A nanobody on a phage minor head protein: residue changes at a strand-rich surface

The target is the minor head protein of a phage, from Bacillus, and the sequence studied may be only one domain of it. The binder is a nanobody, a single antibody domain that recognises its target mainly through three loops, CDR1, CDR2 and CDR3. Both chains are numbered sequentially from their first residue, not by an antibody scheme. Every structure here, and every gain, loss or tie, is a computed estimate, not a measurement.

Target sequence: EVHRVQVPARMESAEKASKHANLEKVWNSTLDLKTRAGHRKLDGKTAKNGLFVSIYGGVGPAPGHMNNAKDDINCRCTISFKVNGKMPDTRRARKGGSGAGEVIPYQTYEEWYKTIENK

Starting binder sequence: QVQLVETGGGLVQPGGSLRLSCAASGFTISNYWNGWARQVPGKGLEWVSYIDPGGNLYYQDSVKGRFTISRDNAKSTVYLQMNSLKPEDTAVYYCATFRETDPGVLDLHSWGQGTQVTVSS

Here is the predicted structure of the unmutated complex.
């Protein structure tokens, strides 16, 4: 029963919205060079009523809520949502990995990193 | 028919121990992630401990060293041994199973009705 798994307030709001749309939560890593390698690998991963598992051994419903210090201390990752199977059109990234914030077309950490790695 | 039934909850003093059992039927538990989540009064649901199909064990930081998860595939049963219990462990404990649908992603397969654990003097 997917509706019986309750999560932090942000995810509660998403469950209310799901009465009117099909929502899937997506791990949303910070697009900069400080993001942990294991969280970079989770970027773009989608869970409807489930959990993420990190290579650091954390298991949890969202970034910052892995109940594992290696995952949660100073974590700046967030949750994004697919609505009816579609990702958001844009996301924020640090220009060149460490510069000012900018809005870019949606892409995963891995895809974004390739665009800055070739400089 | 898929079913998970939790037993073993109760009232215990701080420092005490309890052993929760989760009897599964209708599926092969060793093909899934099996484990425990808890609903703490006034807070949301949080994961506690899981065991994956390969037998790897996962514990949230607040229970490491105090709780031990185990699985008996022949009896289709998952256990949570809870030692050194604290008032903060007071919650309804749910047995849950998940299928790993993508590396690092677990989708909910089933969960039980829960068993109350109360740690109070």
């Amino acid at each position: 029963e997917v509706h019986r798994v309750q999560v932090p307030a942000r995810m509660e709001s998403a469950e209310k919205a799901s009465k009117h749309a099909n929502l899937e939560k997506v791990w949303n890593s910070t697009l900069d060079l400080k993001t942990r390698a294991g969280h970079r690998k989770l970027d773009g991963k989608t869970a409807k009523n489930g959990l993420f598992v990190s290579i650091y051994g954390g298991v949890g419903p969202a970034p910052g809520h892995m109940n594992n210090a290696k995952d949660d201390i100073n974590c700046r990752c967030t949750i994004s949502f697919k609505v009816n199977g579609k990702m958001p059109d844009t996301r924020r990234a640090r220009k060149g990995g460490s510069g000012a914030g900018e809005v870019i077309p949606y892409q995963t950490y891995e895809e974004w990193y390739k665009t800055i790695e070739n400089k | 028919q898929v079913q998970l039934v939790e037993t073993g909850g109760g009232l215990v003093q701080p420092g005490g121990s309890l052993r929760l059992s989760c009897a599964a039927s209708g599926f092969t538990i060793s093909n899934y992630w099996n484990g425990w989540a808890r609903q703490v009064p006034g807070k949301g649901l949080e994961w506690v401990s899981y065991i994956d199909p390969g037998g790897n064990l996962y514990y949230q930081d607040s229970v490491k060293g105090r709780f031990t998860i185990s699985r008996d595939n022949a009896k289709s049963t998952v256990y949570l041994q809870m030692n050194s219990l604290k008032p903060e462990d007071t919650a309804v404990y749910y047995c849950a199973t998940f299928r790993e649908t993508d590396p690092g992603v677990l989708d909910l397969h089933s969960w039980g009705q829960g068993t109350q654990v109360t740690v109070s003097s």

The site is built around target strands that present nonpolar side chains (L51, F52, V53, V59), with lysines such as K45 close by. In the starting model, binder CDR3 runs along this surface. Its G104 and L106 pair backbone to backbone with target V53 and L51, F98 packs on L51, V105 covers K45, A47 and F52, and D102 forms a salt bridge with K45. W33 from CDR1 rests on V53, Y50 and Y58 from CDR2 reach V59, and framework residues W47, Q60 and D61 hold the loop around N67. The starting design is the first "best design so far".

The first candidate combines Y to W at position 50, in CDR2, with G to I at position 104, in CDR3. Y50 packs on target L51 and V59, while G104 offers only its backbone, to V53. Set against the best design so far, the pair is predicted to be far worse, and the starting design stays in place. The model settles on no reliable pose, so new contacts cannot be read. Tryptophan is larger than tyrosine and may crowd L51 and V59, but the pair cannot be separated.

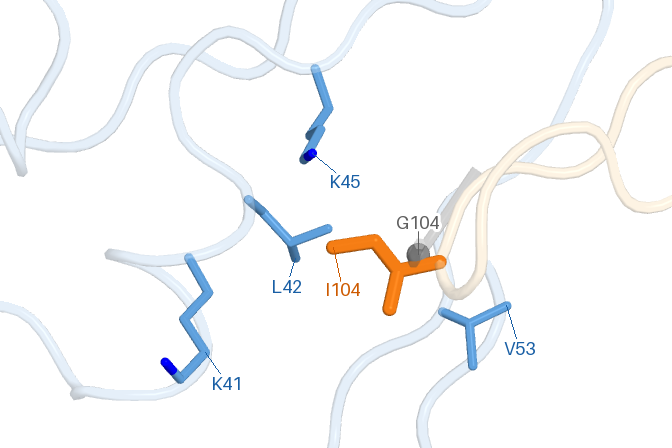
G to I at position 104 beside target K41, L42, K45 and V53, with the old side chain in gray, the new one in orange and the target's residues in blue. Each close-up shows one of several predicted models, with close polar atoms joined by dashes; the discussion ignores those that don't recur across predictions.

The next candidate changes two CDR3 residues: D to L at position 102, which removes the salt-bridge partner of target K45, and L to M at position 106, where leucine packs on L51 and V53 and pairs with the L51 backbone. Compared with the best design so far, this is predicted to reduce affinity for the target by a wide margin, and it is not kept. The pose is again unreliable. Losing the negative charge facing K45 is one possible cause, the change at 106 another.

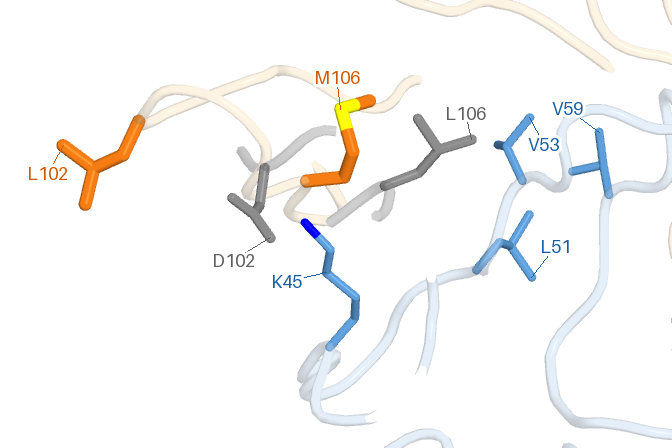
D to L at position 102 and L to M at position 106, laid onto the earlier design's pose, near target K45, L51, V53 and V59.

Y to L at position 58, in CDR2, is then paired with G to W at position 104. Y58 packs on target G57 and V59; G104 still contributes its backbone bond to V53. The two mutations are predicted to compromise affinity for the target, and the starting design remains the best so far. No dependable pose emerges. The large tryptophan may be hard to place beside V53, though the loss of the tyrosine ring could matter too.

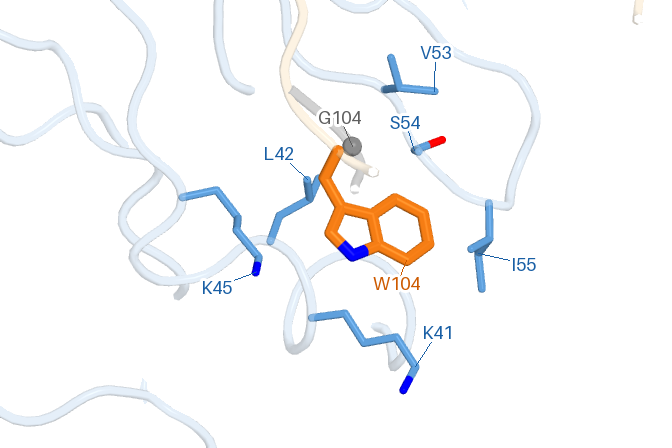
G to W at position 104 among target K41, L42, K45, V53, S54 and I55.

Another candidate joins Y to F at position 50 with D to L at position 102. The first removes only a hydroxyl from a ring resting on L51 and V59; the second again removes the partner of K45. Against the best design so far: predicted equivalent, so nothing is carried forward. F50 keeps both contacts, L102 finds no steady one, and the pose shifts. The hydroxyl seems to matter little here, which suits a nonpolar patch.

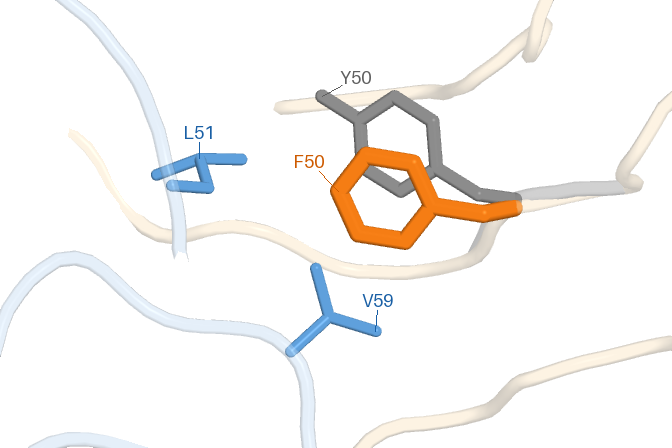
Y to F at position 50 near target L51 and V59, with the old binder laid onto the new pose.

Attention moves to the end of CDR3, with D to L at position 107 and L to I at position 108. Both old residues make only marginal contact, D107 near target A47, K48 and G50, and L108 near N49 and G50. Compared with the best design so far, the pair is predicted to reduce affinity for the target heavily, and it is dropped. The pose is not trustworthy. Replacing a negative charge with a nonpolar side chain near K48 may be unfavorable.

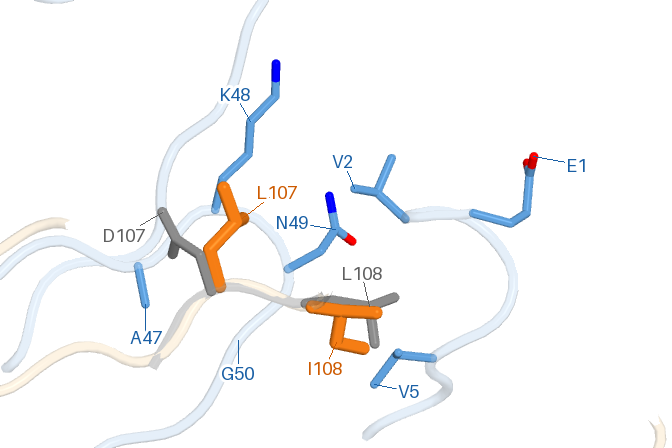
D to L at position 107 and L to I at position 108, laid onto the earlier design's pose, near target E1, V2, V5, A47, K48, N49 and G50.

The next candidate carries W to I at position 33, in CDR1, and F to T at position 98, in CDR3. W33 packs on target V53 and F98 on L51. These mutations are predicted to compromise affinity for the target severely, and the starting design stands. The model gives no pose to rely on. Both changes remove an aromatic ring from a nonpolar surface, a plausible reason for the loss.

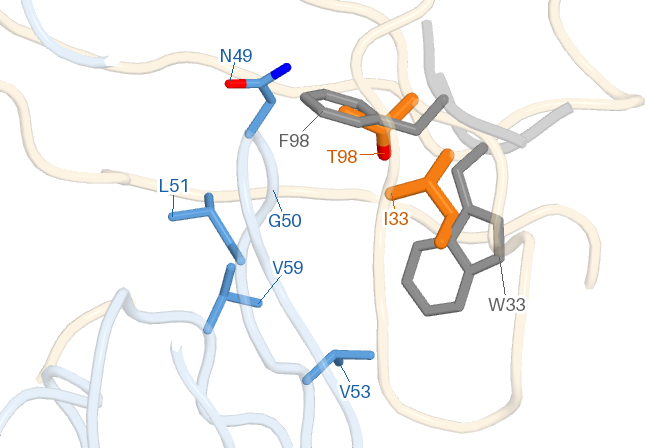
W to I at position 33 and F to T at position 98, near target N49, G50, L51, V53 and V59.

F to R at position 98 comes next, with L to P at position 106. The two old side chains share target L51, and L106 also packs on V53 and pairs with the L51 backbone. Against the best design so far: predicted far worse, and not kept. Again the pose is uncertain. Arginine would set a positive charge against nonpolar L51, which is probably costly, although proline may contribute as much.

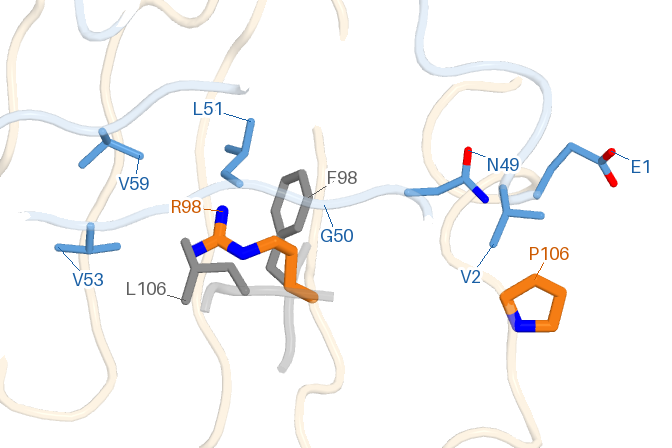
F to R at position 98 and L to P at position 106, laid onto the earlier design's pose, near target E1, V2, N49, G50, L51, V53 and V59.

A milder change at the same place, F to Y at position 98, is combined with D to G at position 102, which takes away the salt bridge with K45. Compared with the best design so far, the pair is predicted to preserve affinity for the target, so the starting design is retained. Y98 packs on G50 and L51, G102 has no steady contact, and the backbone bond from P103 to K45 disappears. Keeping an aromatic ring on L51 may help offset those losses.

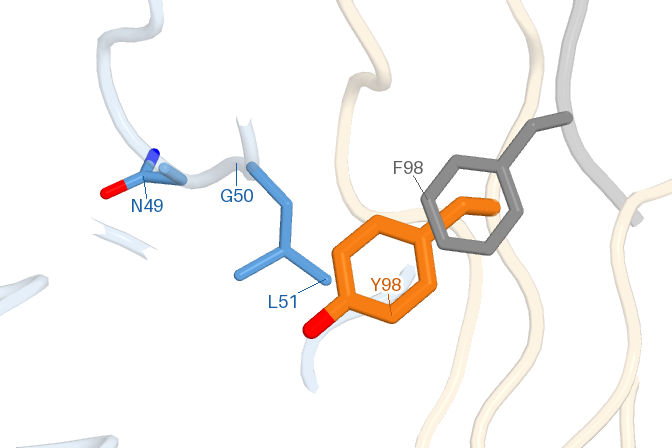
F to Y at position 98 near target N49, G50 and L51.

Y to R at position 50 is tried with D to F at position 107. Y50 packs on target L51 and V59; D107 lies loosely near A47, K48 and G50. The mutations are predicted to compromise affinity for the target badly, and they are set aside. No reliable pose is available. A positive charge beside L51 and V59 is a likely problem, but the change at 107 is not excluded.

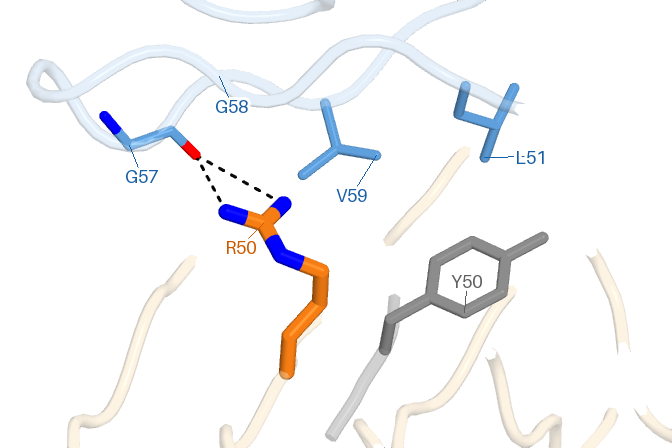
Y to R at position 50 near target L51, G57, G58 and V59.

Y to F at position 50 returns, now with G to F at position 104. The old pair supplies a ring on L51 and V59 and a backbone bond to V53. Against the best design so far: predicted better, and this candidate becomes the new best. F50 keeps its contacts. F104 keeps the backbone bond and adds packing on L42, V53 and I55, while framework W111 gains M11 as the pose shifts. An aromatic ring among nonpolar residues plausibly explains the gain, though the two mutations are not tested apart.

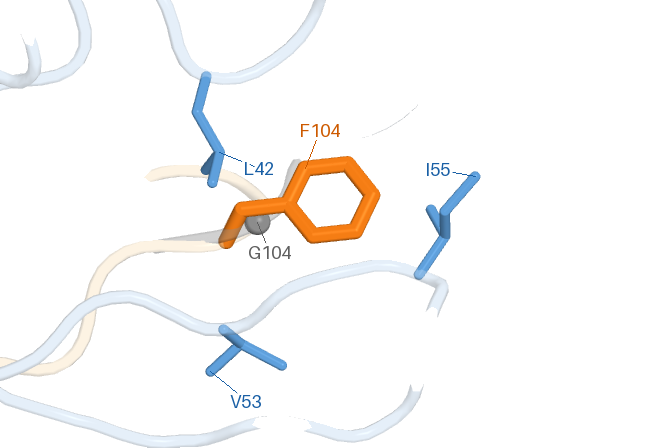
G to F at position 104 near target L42, V53 and I55.

From this new reference, F to Y at position 50 restores the original tyrosine, and G to D at position 55, also in CDR2, alters a residue with no steady target contact. Compared with the best design so far, the pair is predicted to reduce affinity for the target, and the reference stays. Y50 still packs on L51 and V59, and D55 touches nothing steadily. D102 gains packing on K45, but F104 loses V53. That lost nonpolar contact may contribute; the contacts do not show which mutation is responsible.

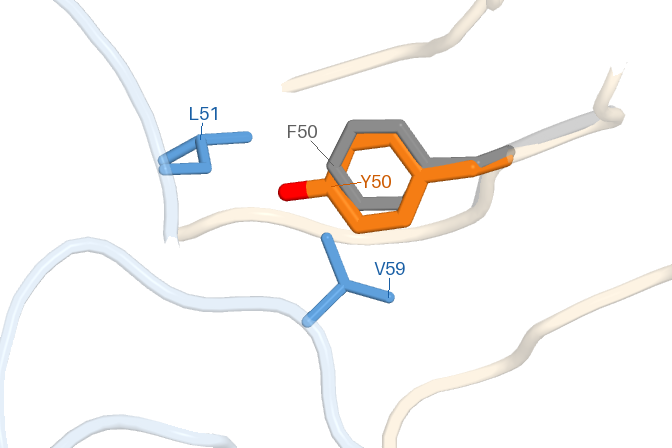
F to Y at position 50 near target L51 and V59.

V to P at position 105 and D to E at position 107 follow, both in CDR3. V105 packs on target K45, T46 and A47, while D107 makes only loose contact from A47 to G50. The mutations are predicted to compromise affinity for the target severely, and they are not carried forward. The pose cannot be relied on. Proline's rigidity may disturb the loop, but the pair leaves the cause open.

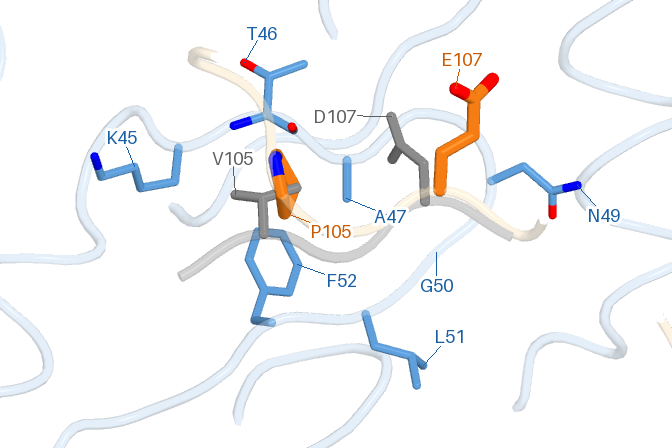
V to P at position 105 and D to E at position 107, laid onto the earlier design's pose, near target K45, T46, A47, N49, G50, L51 and F52.

The next candidate has Y to F at position 58 and L to F at position 106. Y58 packs on target G57 and V59; L106 packs on L51 and V53 and pairs with the L51 backbone. Against the best design so far: predicted far worse, and the reference is unchanged. No trustworthy pose results. Phenylalanine is bulkier than leucine and may not fit at 106, while the change at 58 removes only a hydroxyl.

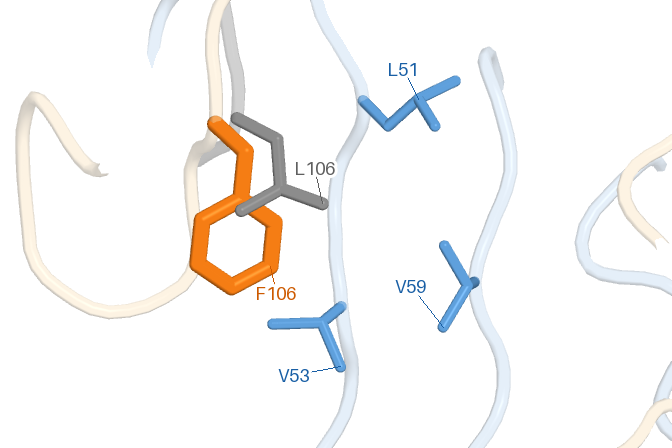
L to F at position 106 near target L51, V53 and V59.

L to M at position 106 is then joined to L to S at position 108. L108 now packs on target M11 and N49 and pairs with the N49 backbone. Compared with the best design so far, the pair is predicted to reduce affinity for the target, and it is rejected. M106 keeps its backbone bond and L51 but loses V53; S108 is left with a marginal contact to N49; W111 loses M11. Y58 gains V53 and D107 bonds to the G50 backbone, apparently without making up the difference. Small, polar serine is a poor replacement for leucine's nonpolar contact with M11.

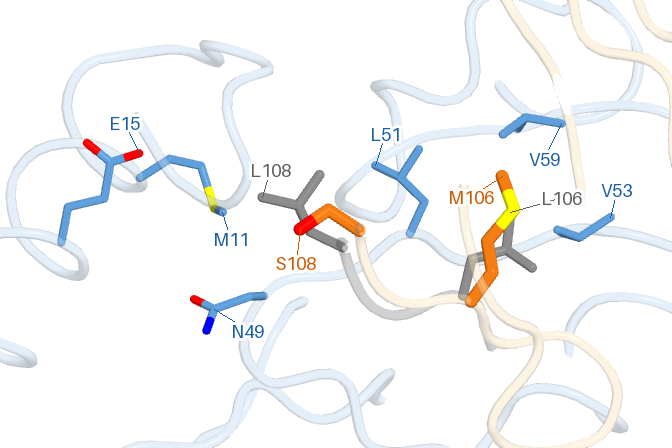
L to M at position 106 and L to S at position 108, near target M11, E15, N49, L51, V53 and V59.

F to P at position 98 is combined with F to W at position 104. F98 packs on target L51; F104 packs on L42, V53 and I55. The mutations are predicted to compromise affinity for the target severely, and the best design so far is kept. The model offers no firm pose. Position 98 loses its aromatic ring and 104 receives a larger one, and either could be at fault.

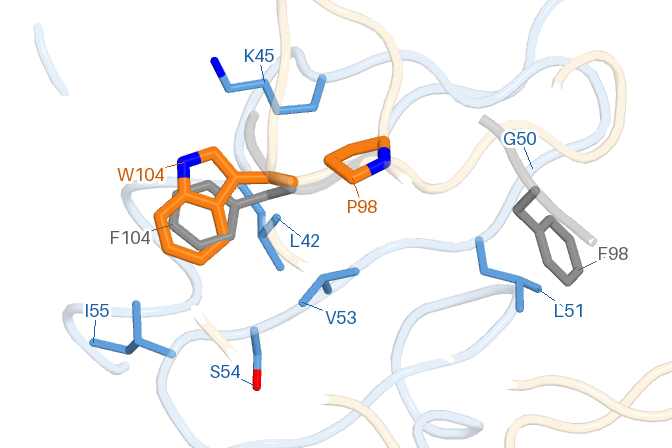
F to P at position 98 and F to W at position 104, near target L42, K45, G50, L51, V53, S54 and I55.

The same two positions change again, F to L at 98 and F to I at 104, replacing the rings on L51 and on the L42, V53 and I55 cluster. Against the best design so far: predicted far worse, and not adopted. The pose is unreliable here too. Both substitutes are nonpolar, so the loss of aromatic rings, not of greasiness, is the likelier reason.

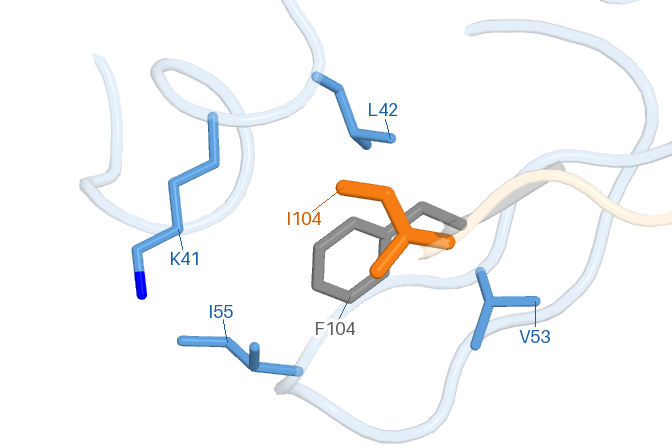
F to I at position 104 near target K41, L42, V53 and I55.

R to L at position 99, a CDR3 residue without steady target contact, is paired with D to E at position 107, still loosely placed near A47 to G50. Compared with the best design so far, the pair is predicted to enhance affinity for the target, and it becomes the new best. L99 still touches nothing steadily. E107 packs on A47 and K48, and its side chain bonds to the backbone of K48 and N49, while L106 loses its packing on L51. Glutamate keeps the negative charge on a longer side chain, which may explain the new contacts, though L99 could also contribute.

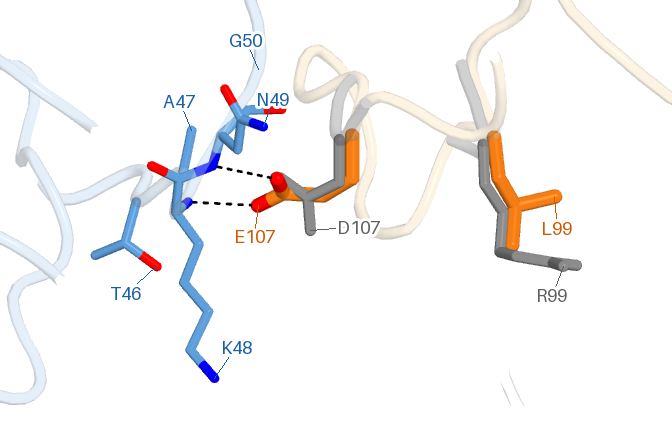
R to L at position 99 and D to E at position 107, near target T46, A47, K48, N49 and G50.

W to Q at position 33 is next, with E to F at position 107. W33 packs on target V53, and E107 holds the contacts just described. The mutations are predicted to compromise affinity for the target severely, so the reference stands. The pose is not dependable. Glutamine is a polar substitute for a ring on V53, and phenylalanine gives up the charge near K48; both fit the loss.

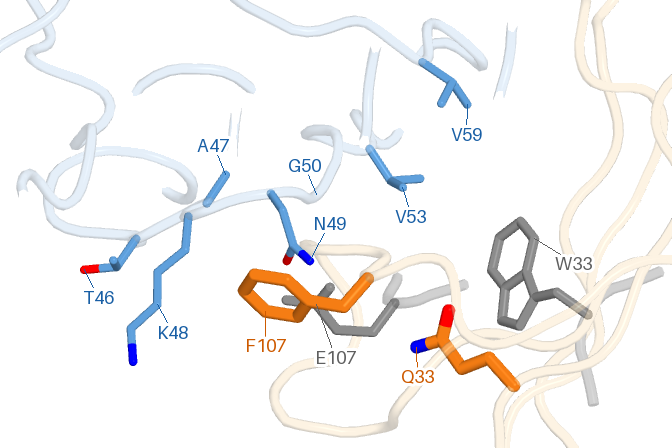
W to Q at position 33 and E to F at position 107, near target T46, A47, K48, N49, G50, V53 and V59.

The last candidate changes neighbors in CDR2: Y to L at position 58, which packs on target G57 and V59, and Y to E at position 59, which has no steady contact. Against the best design so far: predicted better, and it is carried forward. L58 keeps G57 but loses V59, and E59 touches nothing steadily. The Q60 side chain now bonds to the backbone of G57 and V59, and the S62 backbone bonds to N67. In exchange, P103 loses its bond to K45, F104 its packing on V53, and V105 its packing on K45. The new polar contacts may outweigh these losses, but the credit cannot be divided.

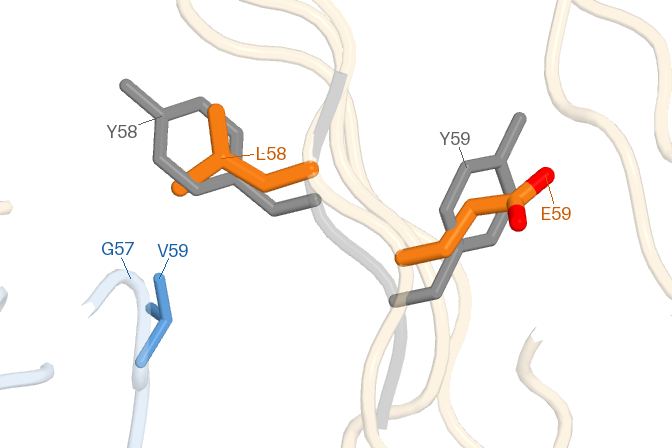
Y to L at position 58 and Y to E at position 59, near target G57 and V59.

This candidate is the overall best, and it is predicted to be far better than the starting design. It carries F50, L58, E59, L99, F104 and E107, and its modelled interface is confident. Whether it binds in reality is unknown.

Final binder sequence: QVQLVETGGGLVQPGGSLRLSCAASGFTISNYWNGWARQVPGKGLEWVSFIDPGGNLLEQDSVKGRFTISRDNAKSTVYLQMNSLKPEDTAVYYCATFLETDPFVLELHSWGQGTQVTVSS

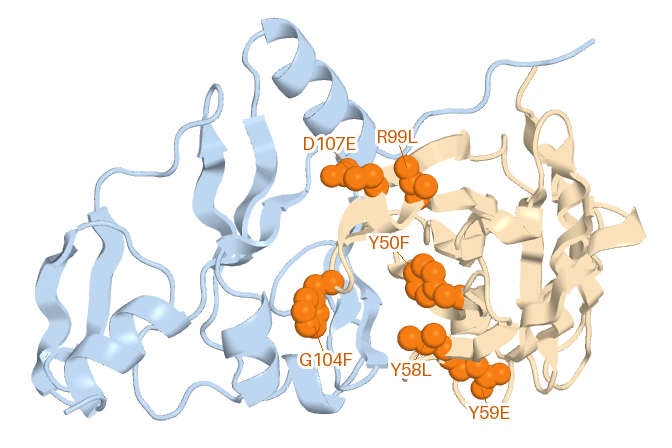
The whole final complex, with the target in pale blue, the binder in pale orange and the side chains that differ from the start as orange spheres.

What this target wants, as far as the predictions show, is a nonpolar, partly aromatic CDR3 laid along its strands, with polar contacts at the edges. At position 98 they favor an aromatic ring on L51: phenylalanine serves, tyrosine is tolerated, and candidates with threonine, arginine, proline or leucine all fall far behind. At 104 they favor phenylalanine, which in the final model packs on K41, L42, K45 and I55 and keeps its backbone bond to V53; candidates with isoleucine or tryptophan there do poorly. At 106 leucine is best kept, since every candidate that replaces it loses ground. At 50, phenylalanine or tyrosine can cover L51 and V59, while tryptophan and arginine appear only in much weaker candidates. W33, on V53, is also best left alone.

Position 107 favors a negative charge near K48, with glutamate making the fuller contacts; leucine and phenylalanine are best avoided. Leucine at 58 succeeds beside E59 but not beside W104, so its value depends on its setting. Q60, D61 and S62 are worth preserving for their bonds around G57, V59, N67 and A69. D102 forms a salt bridge with K45 in the final model, yet two candidates without it are predicted to hold level, so it looks helpful at most. Because nearly all these mutations were made in pairs, each lesson about a single position remains an inference.